The target was a winged helix DNA-binding domain-containing protein from Bacteroidota.

Target sequence: MGLIDNINKLFDHRIRLGIMSILMVNEEVDFNRLKELLNVTDGNLASHTKTLEKAEYIKIEKSFIGKKPNTRYAATPLGKLSFKKHIEALENIIKNQN

Starting antibody Fv, with heavy (H:) and light (L:) chains each numbered sequentially: VH: QVQLQESGPGLVKPSETLSLTCTVSGFSISKGMWHWVRQAPGKGLEWLGVIATNGLTAYNTPFTSRLTISVDTSKNQFSLKLSSVTAADTAVYYCARLGGLPLDHWGQGTLVTVSS VL: EIVLTQSPDFQSVTPKEKVTITCRASQSIGTWLHWYQQKPDQSPKLLIKHASTLQSGIPSRFSGSGSGTDFTLTINSLEAEDAATYYCQQYKSLPLTFGQGTKLEIK

The two are predicted to dock like this:
């Protein structure tokens, strides 16, 4: 019932907010690129992407380029809908301050 | 084990509202995305829409004005209402959990005939 | 919306032969494609998820390949029980869409 009721707690963390923001505008991003854009450690990125995957907001695809692991990330349809709702909730907070 | 079962009237008059319920057992409806798909006799599969656990919906473009999907978490059910039906809406209607981990399950389907 | 076009629409095949069904997407969907089998009067059954991952309980004669826009379902040694209609389905974006189907019949 309150002003922030439509704020999604899974996006209420700067790193997960950043992950979803990047994936809303990029169809697919690999681990190294995502780590670079967010300026985070491997473990920190792995933990937050796992949290989003468990909520079914992102899909994690693992493969190899030669002998090196290659992990790629994309937002799911549920993730995109949920993040759009989150952004709209923030817009409504701003608009309804007057 | 997860099971989905459609229920509702098999015959609906033109211009009226088609109403179906999917009962989910063996899994909580509070997780994942829950879909309606239909198949007209002799035709292919047509995705109608989805409801997510937080109540967010998305509908296939031809149905945005006529389709409502809802969820009742207390009964572990989700429902479809399709208004203003015509003979073109005659189909087998499936509820399904499509995509997502780990379950891809379909109901057995229910035929709905639109006829006077 | 992403259109999936299957080929062929229909194929009459001899048991033990190799069968190839293709699905082409109107734009890149990565590997976000599923394959389903539907026998008469039955619900669709998931065969292949994510383009190439065989669903548990599905015979190993089924395989999937492809990424981007071009995808293939292969049945390496057709069995009589494989007579069915096969659908590809993309899960990259909403609305979810299916190919028009490929019907396989046994000679």
């Amino acid at each position: 019932m309150g002003l922030i009721d439509n704020i999604n707690k899974l996006f209420d963390h700067r790193i997960r907010l950043g992950i979803m923001s990047i994936l809303m505008v990029n169809e697919e991003v690999d681990f190294n690129r995502l780590k670079e854009l967010l300026n985070v450690t491997d473990g920190n990125l792995a933990s937050h992407t796992k949290t989003l995957e468990k909520a079914e907001y992102i899909k994690i695809e693992k493969s190899f380029i030669g002998k090196k692991p290659n992990t790629r990330y994309a937002a799911t349809p549920l993730g995109k809908l949920s993040f759009k709702k989150h952004i709209e909730a923030l817009e409504n907070i701003i608009k309804n301050q007057n | 084990q997860v099971q989905l079962q459609e229920s509702g009237p098999g015959l609906v008059k033109p211009s009226e509202t088609l109403s179906l319920t999917c009962t989910v057992s063996g899994f909580s409806i509070s997780k994942g995305m829950w879909h309606w798909v239909r198949q007209a006799p002799g035709k292919g599969l047509e995705w109608l829409g989805v409801i997510a656990t937080n109540g967010l919906t998305a509908y296939n473009t031809p149905f945005t004005s006529r389709l409502t999907i809802s969820v009742d978490t207390s009964k572990n059910q989700f429902s479809l209402k399709l208004s203003s039906v015509t003979a073109a809406d005659t189909a087998v209607y499936y509820c399904a959990r499509l995509g997502g981990l780990p379950l891809d399950h379909w109901g057995q389907g229910t035929l709905v005939t639109v006829s006077s | 919306e992403i259109v999936l076009t299957q080929s062929p629409d229909f194929q009459s095949v001899t048991p033990k032969e190799k069968v190839t069904i293709t699905c082409r997407a109107s734009q890149s969907i990565g590997t976000w494609l599923h394959w389903y089998q539907q026998k008469p009067d039955q619900s669709p059954k998931l065969l292949i998820k994510h383009a190439s991952t065989l669903q548990s309980g599905i015979p190993s004669r089924f395989s999937g390949s492809g990424s981007g826009t071009d995808f293939t379902l292969t049945i390496n040694s057709l069995e009589a029980e494989d007579a069915a209609t096969y659908y590809c389905q993309q899960y990259k974006s909403l609305p979810l869409t299916f190919g028009q189907g490929t019907k396989l019949e046994i000679k």

All structures and effects on binding here are a prediction model's estimates, presumably reasonable but not measured.

## Mutant 1: L:L94D

In CDR-L3, L:Leu94 rested against target Pro77 and Leu81. With aspartate there, the antibody was predicted to bind worse than the starting design, and leucine stayed. The mutant could not be placed reliably, but a carboxylate probably suited this nonpolar patch poorly.

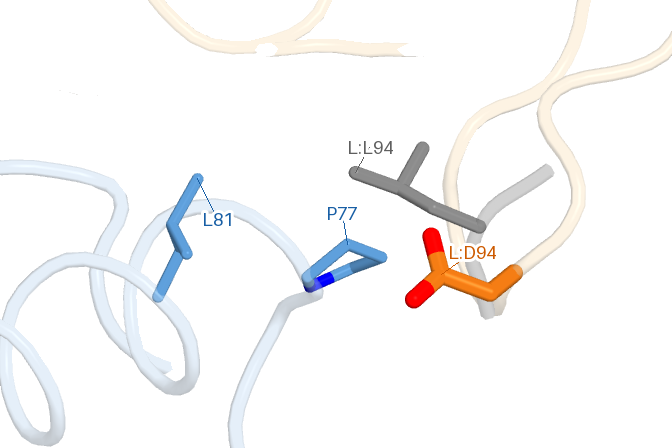
L:L94D beside target Pro77 and Leu81, with the old side chain gray, the new one orange and target residues blue. Only one of the repeated predictions is pictured each time, with dashes for its possible hydrogen bonds; a bond that most other predictions lack is treated as absent in the text.

## Mutant 2: H:L56K

Lysine replaced H:Leu56, a CDR-H2 residue lying against target Leu81 and Lys85. Predicted binding was weaker, and the mutation was dropped. Its contacts were uncertain, though it plausibly gave up hydrophobic packing while bringing a positive charge near Lys85.

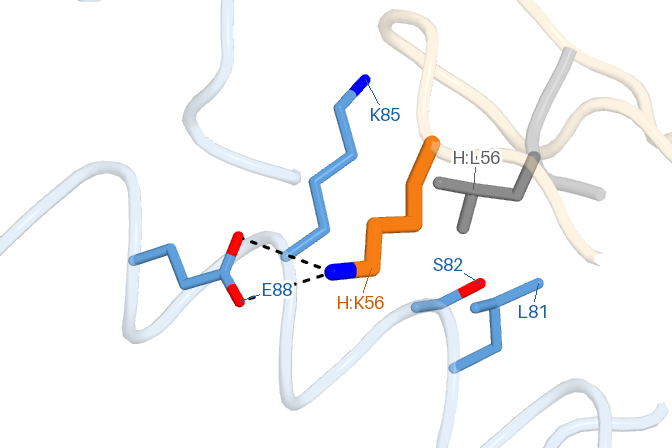
H:L56K with target Leu81, Ser82, Lys85 and Glu88.

## Mutant 3: H:L56R

The same leucine, touching target Leu81 and Lys85, was changed to arginine. This was a predicted loss, so the starting design stood. No dependable pose emerged, but the two results together suggested that this stretch of target helix disfavored a long, positively charged partner.

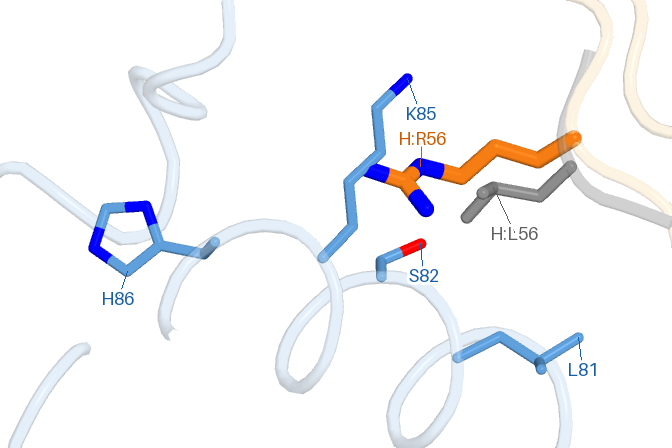
H:L56R laid onto the earlier design's pose, with target Leu81, Ser82, Lys85 and His86.

## Mutant 4: H:N54D + L:W32Q + L:S93Y

H:Asn54 grazed target Lys85 and L:Ser93 grazed Pro77, while L:Trp32 in CDR-L1 covered target Lys59, Ala74 and Thr76. The triple mutant was a poorer predicted binder and was set aside. Its placement was unclear. Losing the broad tryptophan ring was a likely cost, although the three effects could not be separated.

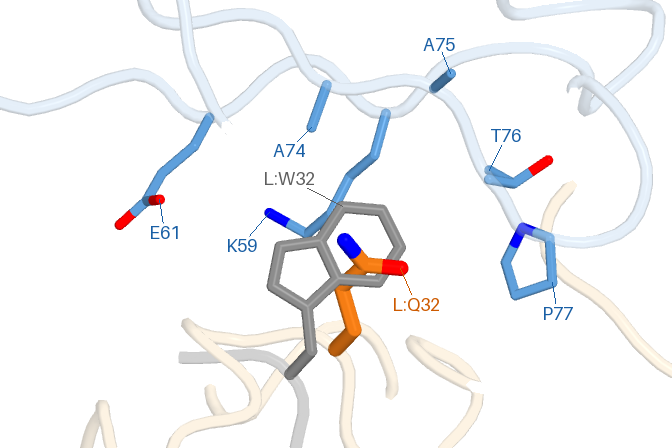
L:W32Q with target Lys59, Glu61, Ala74, Ala75, Thr76 and Pro77.

## Mutant 5: H:N54D

Here the only change was to aspartate at H:Asn54, the CDR-H2 residue brushing target Lys85. The modelled interface improved, making this the best design so far.

H:Asp54 made only glancing contact with target Asn8, Tyr57 and Ser82. Elsewhere, H:Met33 gained packing against target Tyr57, and L:Thr31 a hydrogen bond to target Lys59. The benefit may have come from a small shift in the whole fit, since the aspartate's own contacts explained little. The result also pointed to the light-chain mutations as the burden in mutant 4.

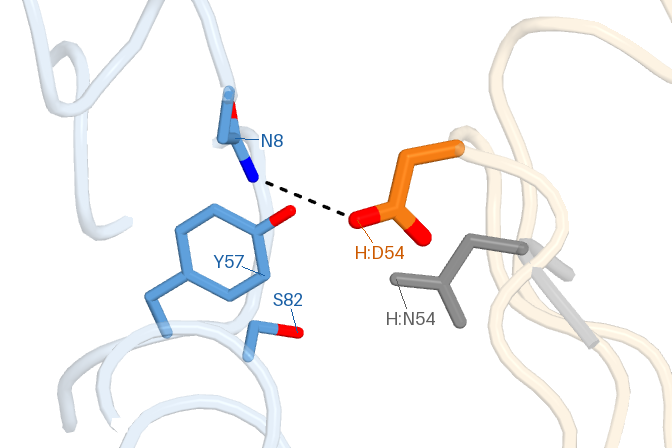
H:N54D with target Asn8, Tyr57 and Ser82.

## Mutant 6: H:V50F + H:D54F + L:Y91Q

H:Val50 sat against target Leu78, H:Asp54 skimmed Asn8, Tyr57 and Ser82, and L:Tyr91 was hydrogen-bonded to target Lys59. Replacing all three brought a large predicted loss, and none of the mutations was kept. Without a trustworthy pose, crowding by either phenylalanine and removal of the tyrosine all remained possible causes.

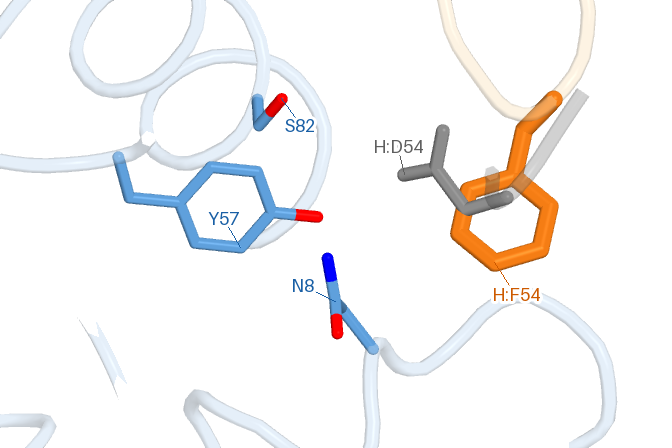
H:D54F with target Asn8, Tyr57 and Ser82.

## Mutant 7: H:V50Y

Tyrosine took the place of H:Val50, the CDR-H2 contact with target Leu78. The mutant was predicted to bind far worse, so valine was retained. The new contacts could not be established, but both mutants with an aromatic ring here fared badly, suggesting room for only a compact side chain.

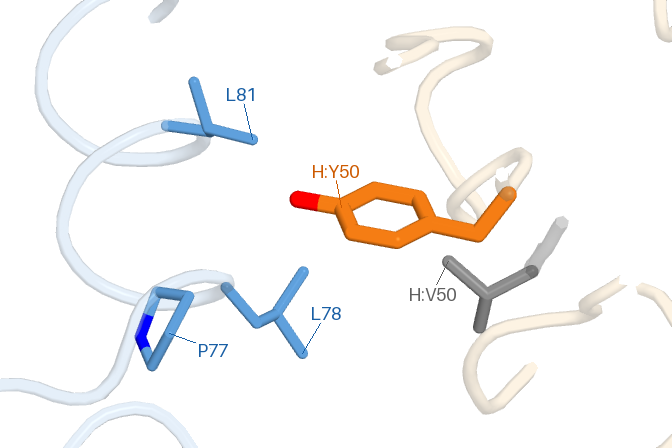
H:V50Y with target Pro77, Leu78 and Leu81.

## Mutant 8: H:M33H

H:Met33 in CDR-H1, which lay against target Glu56, Tyr57 and Leu78, became histidine. Predicted binding was far stronger, and the mutation joined H:N54D in the best design so far.

H:His33 still packed against Glu56 and Leu78 and added a hydrogen bond to the backbone of target Ala55. L:Tyr91 also settled onto target Pro77. Histidine probably suited this partly polar spot because its ring offers both a packing face and hydrogen-bonding nitrogens.

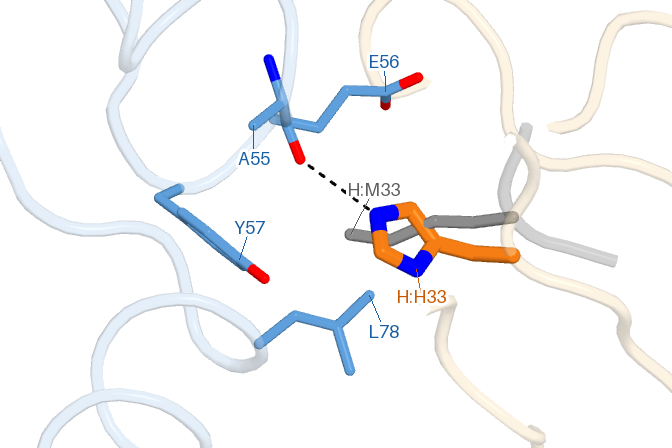
H:M33H with target Ala55, Glu56, Tyr57 and Leu78.

## Mutant 9: L:W32M

Methionine was substituted for L:Trp32, which spanned target Lys59, Ala74 and Thr76. The modelled interface deteriorated sharply, and tryptophan stayed.

Of those three residues, L:Met32 reached only Lys59. L:Tyr91 shifted from target Pro77 to Lys59, and the backbone of H:Leu101 lost its hydrogen bond to target Glu56. Hydrophobicity alone seemed insufficient: the wide, rigid ring probably also held neighboring contacts in place.

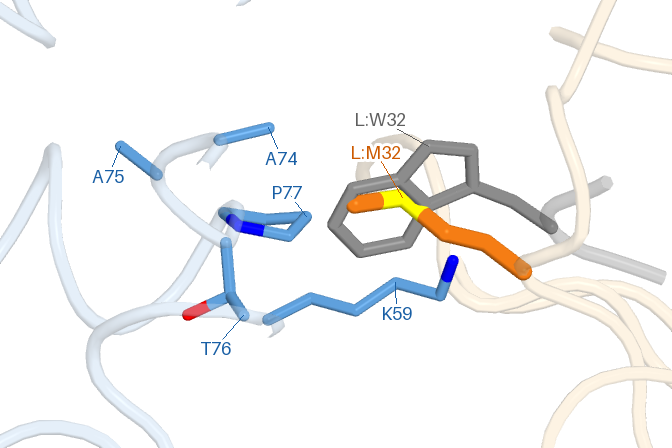
L:W32M with target Lys59, Ala74, Ala75, Thr76 and Pro77.

## Mutant 10: H:H33V

H:His33, bonded to the target's Ala55 backbone and touching Glu56 and Leu78, was exchanged for valine. The result was a poorer predicted binder, so histidine remained. Valine preserved both packing contacts but could not form the hydrogen bond, supporting the idea that this bond was part of histidine's advantage.

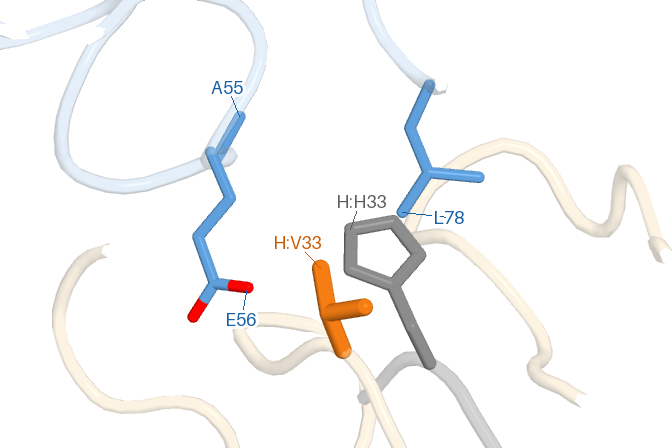
H:H33V with target Ala55, Glu56 and Leu78.

## Mutant 11: H:T53M + H:G100D + L:W32S

H:Thr53 lightly touched target Tyr57, the backbone of H:Gly100 in CDR-H3 bonded to target Glu56, and L:Trp32 covered Lys59, Ala74 and Thr76. The combination was predicted to bind worse and was discarded.

H:Met53 packed against target Ala55 and Tyr57, H:His33 reached Tyr57, and L:Ser32 hydrogen-bonded to Lys59. However, H:Asp100 scarcely met Glu56, H:Leu101 lost its contacts with Glu56 and Thr76, and L:Tyr91 left Pro77. Losing the tryptophan's packing and the CDR-H3 backbone bonds probably outweighed the additions.

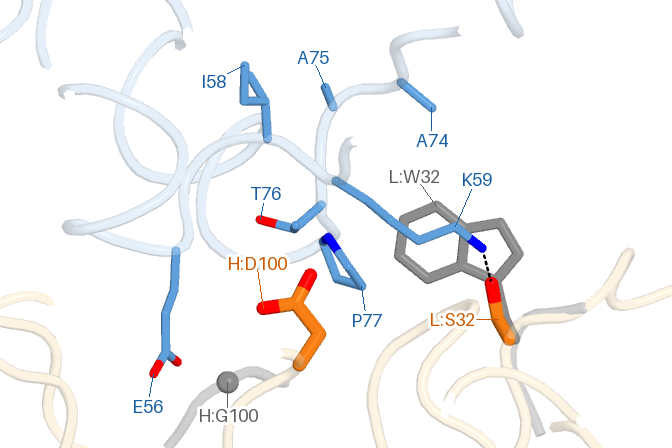
L:W32S + H:G100D with target Glu56, Ile58, Lys59, Ala74, Ala75, Thr76 and Pro77.

## Mutant 12: H:T53R + H:L56V + H:L98D

H:Thr53 brushed target Tyr57, H:Leu56 lay on Leu81 and Lys85, and H:Leu98 in CDR-H3 leaned on target Glu56. Together the mutations gave a predicted gain, and all three entered the best design so far.

H:Arg53 stretched across target Ala55 and Tyr57, H:Val56 kept the leucine's partners, and H:Ala52 gained contact with target Leu78. H:Asp98 put a negative charge close to the equally negative Glu56. The added packing may have offset that repulsion, but no single mutation could be credited.

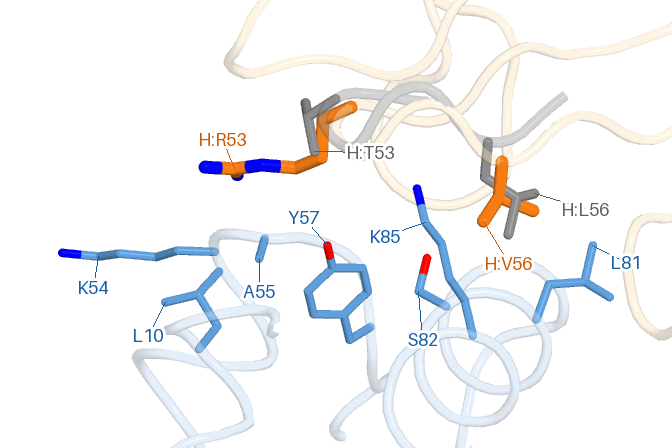
H:L56V + H:T53R with target Leu10, Lys54, Ala55, Tyr57, Leu81, Ser82 and Lys85.

## Mutant 13: H:D54S

By now H:Asp54 hydrogen-bonded to target Ser82 and, through its backbone, to Lys85. Serine left predicted binding about the same, and aspartate was kept. H:Ser54 made both bonds and also packed against Ser82, suggesting that the negative charge was dispensable.

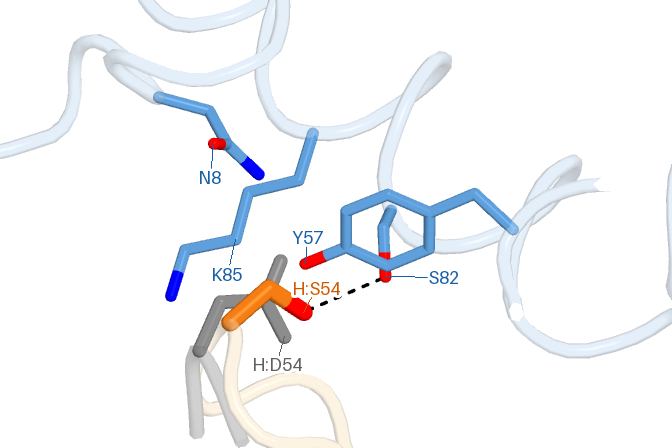
H:D54S with target Asn8, Tyr57, Ser82 and Lys85.

## Mutant 14: H:D54M

Methionine was tried in place of H:Asp54, the partner of target Ser82 and Lys85. The modelled interface was about as good as before, so aspartate again stayed. H:Met54 traded both hydrogen bonds for packing against target Asn6 and Asn8, while H:Arg53 lost contact with target Tyr57. The new packing may have compensated, or those bonds may have contributed little.

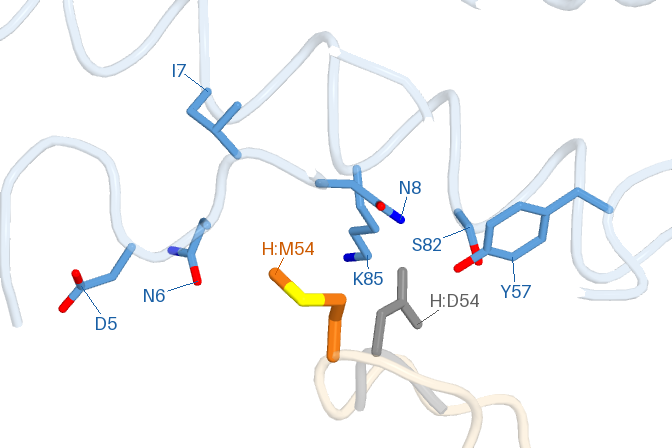
H:D54M with target Asp5, Asn6, Ile7, Asn8, Tyr57, Ser82 and Lys85.

## Mutant 15: H:A52G + H:D98Q + L:S93D

H:Ala52 touched target Leu78, H:Asp98 faced the like charge of target Glu56, and L:Ser93 just reached Pro77. This mutant was a better predicted binder, and its mutations were carried forward.

H:Gln98 hydrogen-bonded to Glu56, and H:Asp54 gained a bond to target Asn8. H:Gly52 and L:Asp93 only grazed Leu78 and Pro77, respectively. Turning a repulsion into a hydrogen bond was the likeliest explanation, though H:D98Q was never tested alone.

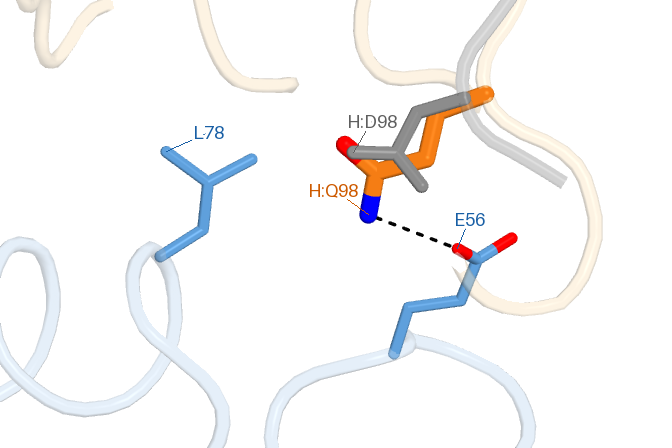
H:D98Q with target Glu56 and Leu78.

## What the predictions favored

Mutant 15 was the best design overall and was predicted to bind far better than the start, from which it differed by H:M33H + H:A52G + H:T53R + H:N54D + H:L56V + H:L98Q + L:S93D.

Final sequence: VH: QVQLQESGPGLVKPSETLSLTCTVSGFSISKGHWHWVRQAPGKGLEWLGVIGRDGVTAYNTPFTSRLTISVDTSKNQFSLKLSSVTAADTAVYYCARQGGLPLDHWGQGTLVTVSS VL: EIVLTQSPDFQSVTPKEKVTITCRASQSIGTWLHWYQQKPDQSPKLLIKHASTLQSGIPSRFSGSGSGTDFTLTINSLEAEDAATYYCQQYKDLPLTFGQGTKLEIK

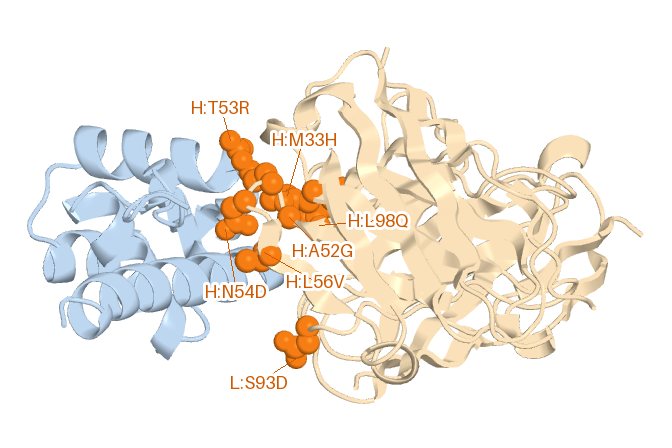
The final complex, with the target pale blue, the binder pale orange and side chains that differ from the start as orange spheres.

The predictions most clearly favored two rings: H:His33, which packed while bonding to the target's Ala55 backbone, and L:Trp32, spread across target Lys59, Ala74 and Thr76. The target's nonpolar patch of Pro77, Leu78 and Leu81 suited hydrophobic partners, namely L:Tyr91, L:Leu94, a compact H:Val50, and leucine or valine at H:56.

Target Glu56 appeared best served by neutral hydrogen-bond donors, here H:Gln98 and the backbones of H:Gly100 and H:Leu101. A long side chain at H:53 reached target Ala55 and Tyr57, though its own value was not isolated, and H:54 accepted aspartate, serine or methionine about equally.

The predictions argued against an aromatic ring at H:50, a positive charge at H:56, aspartate at L:94, a smaller replacement for L:Trp32, and giving up the hydrogen bond at H:33.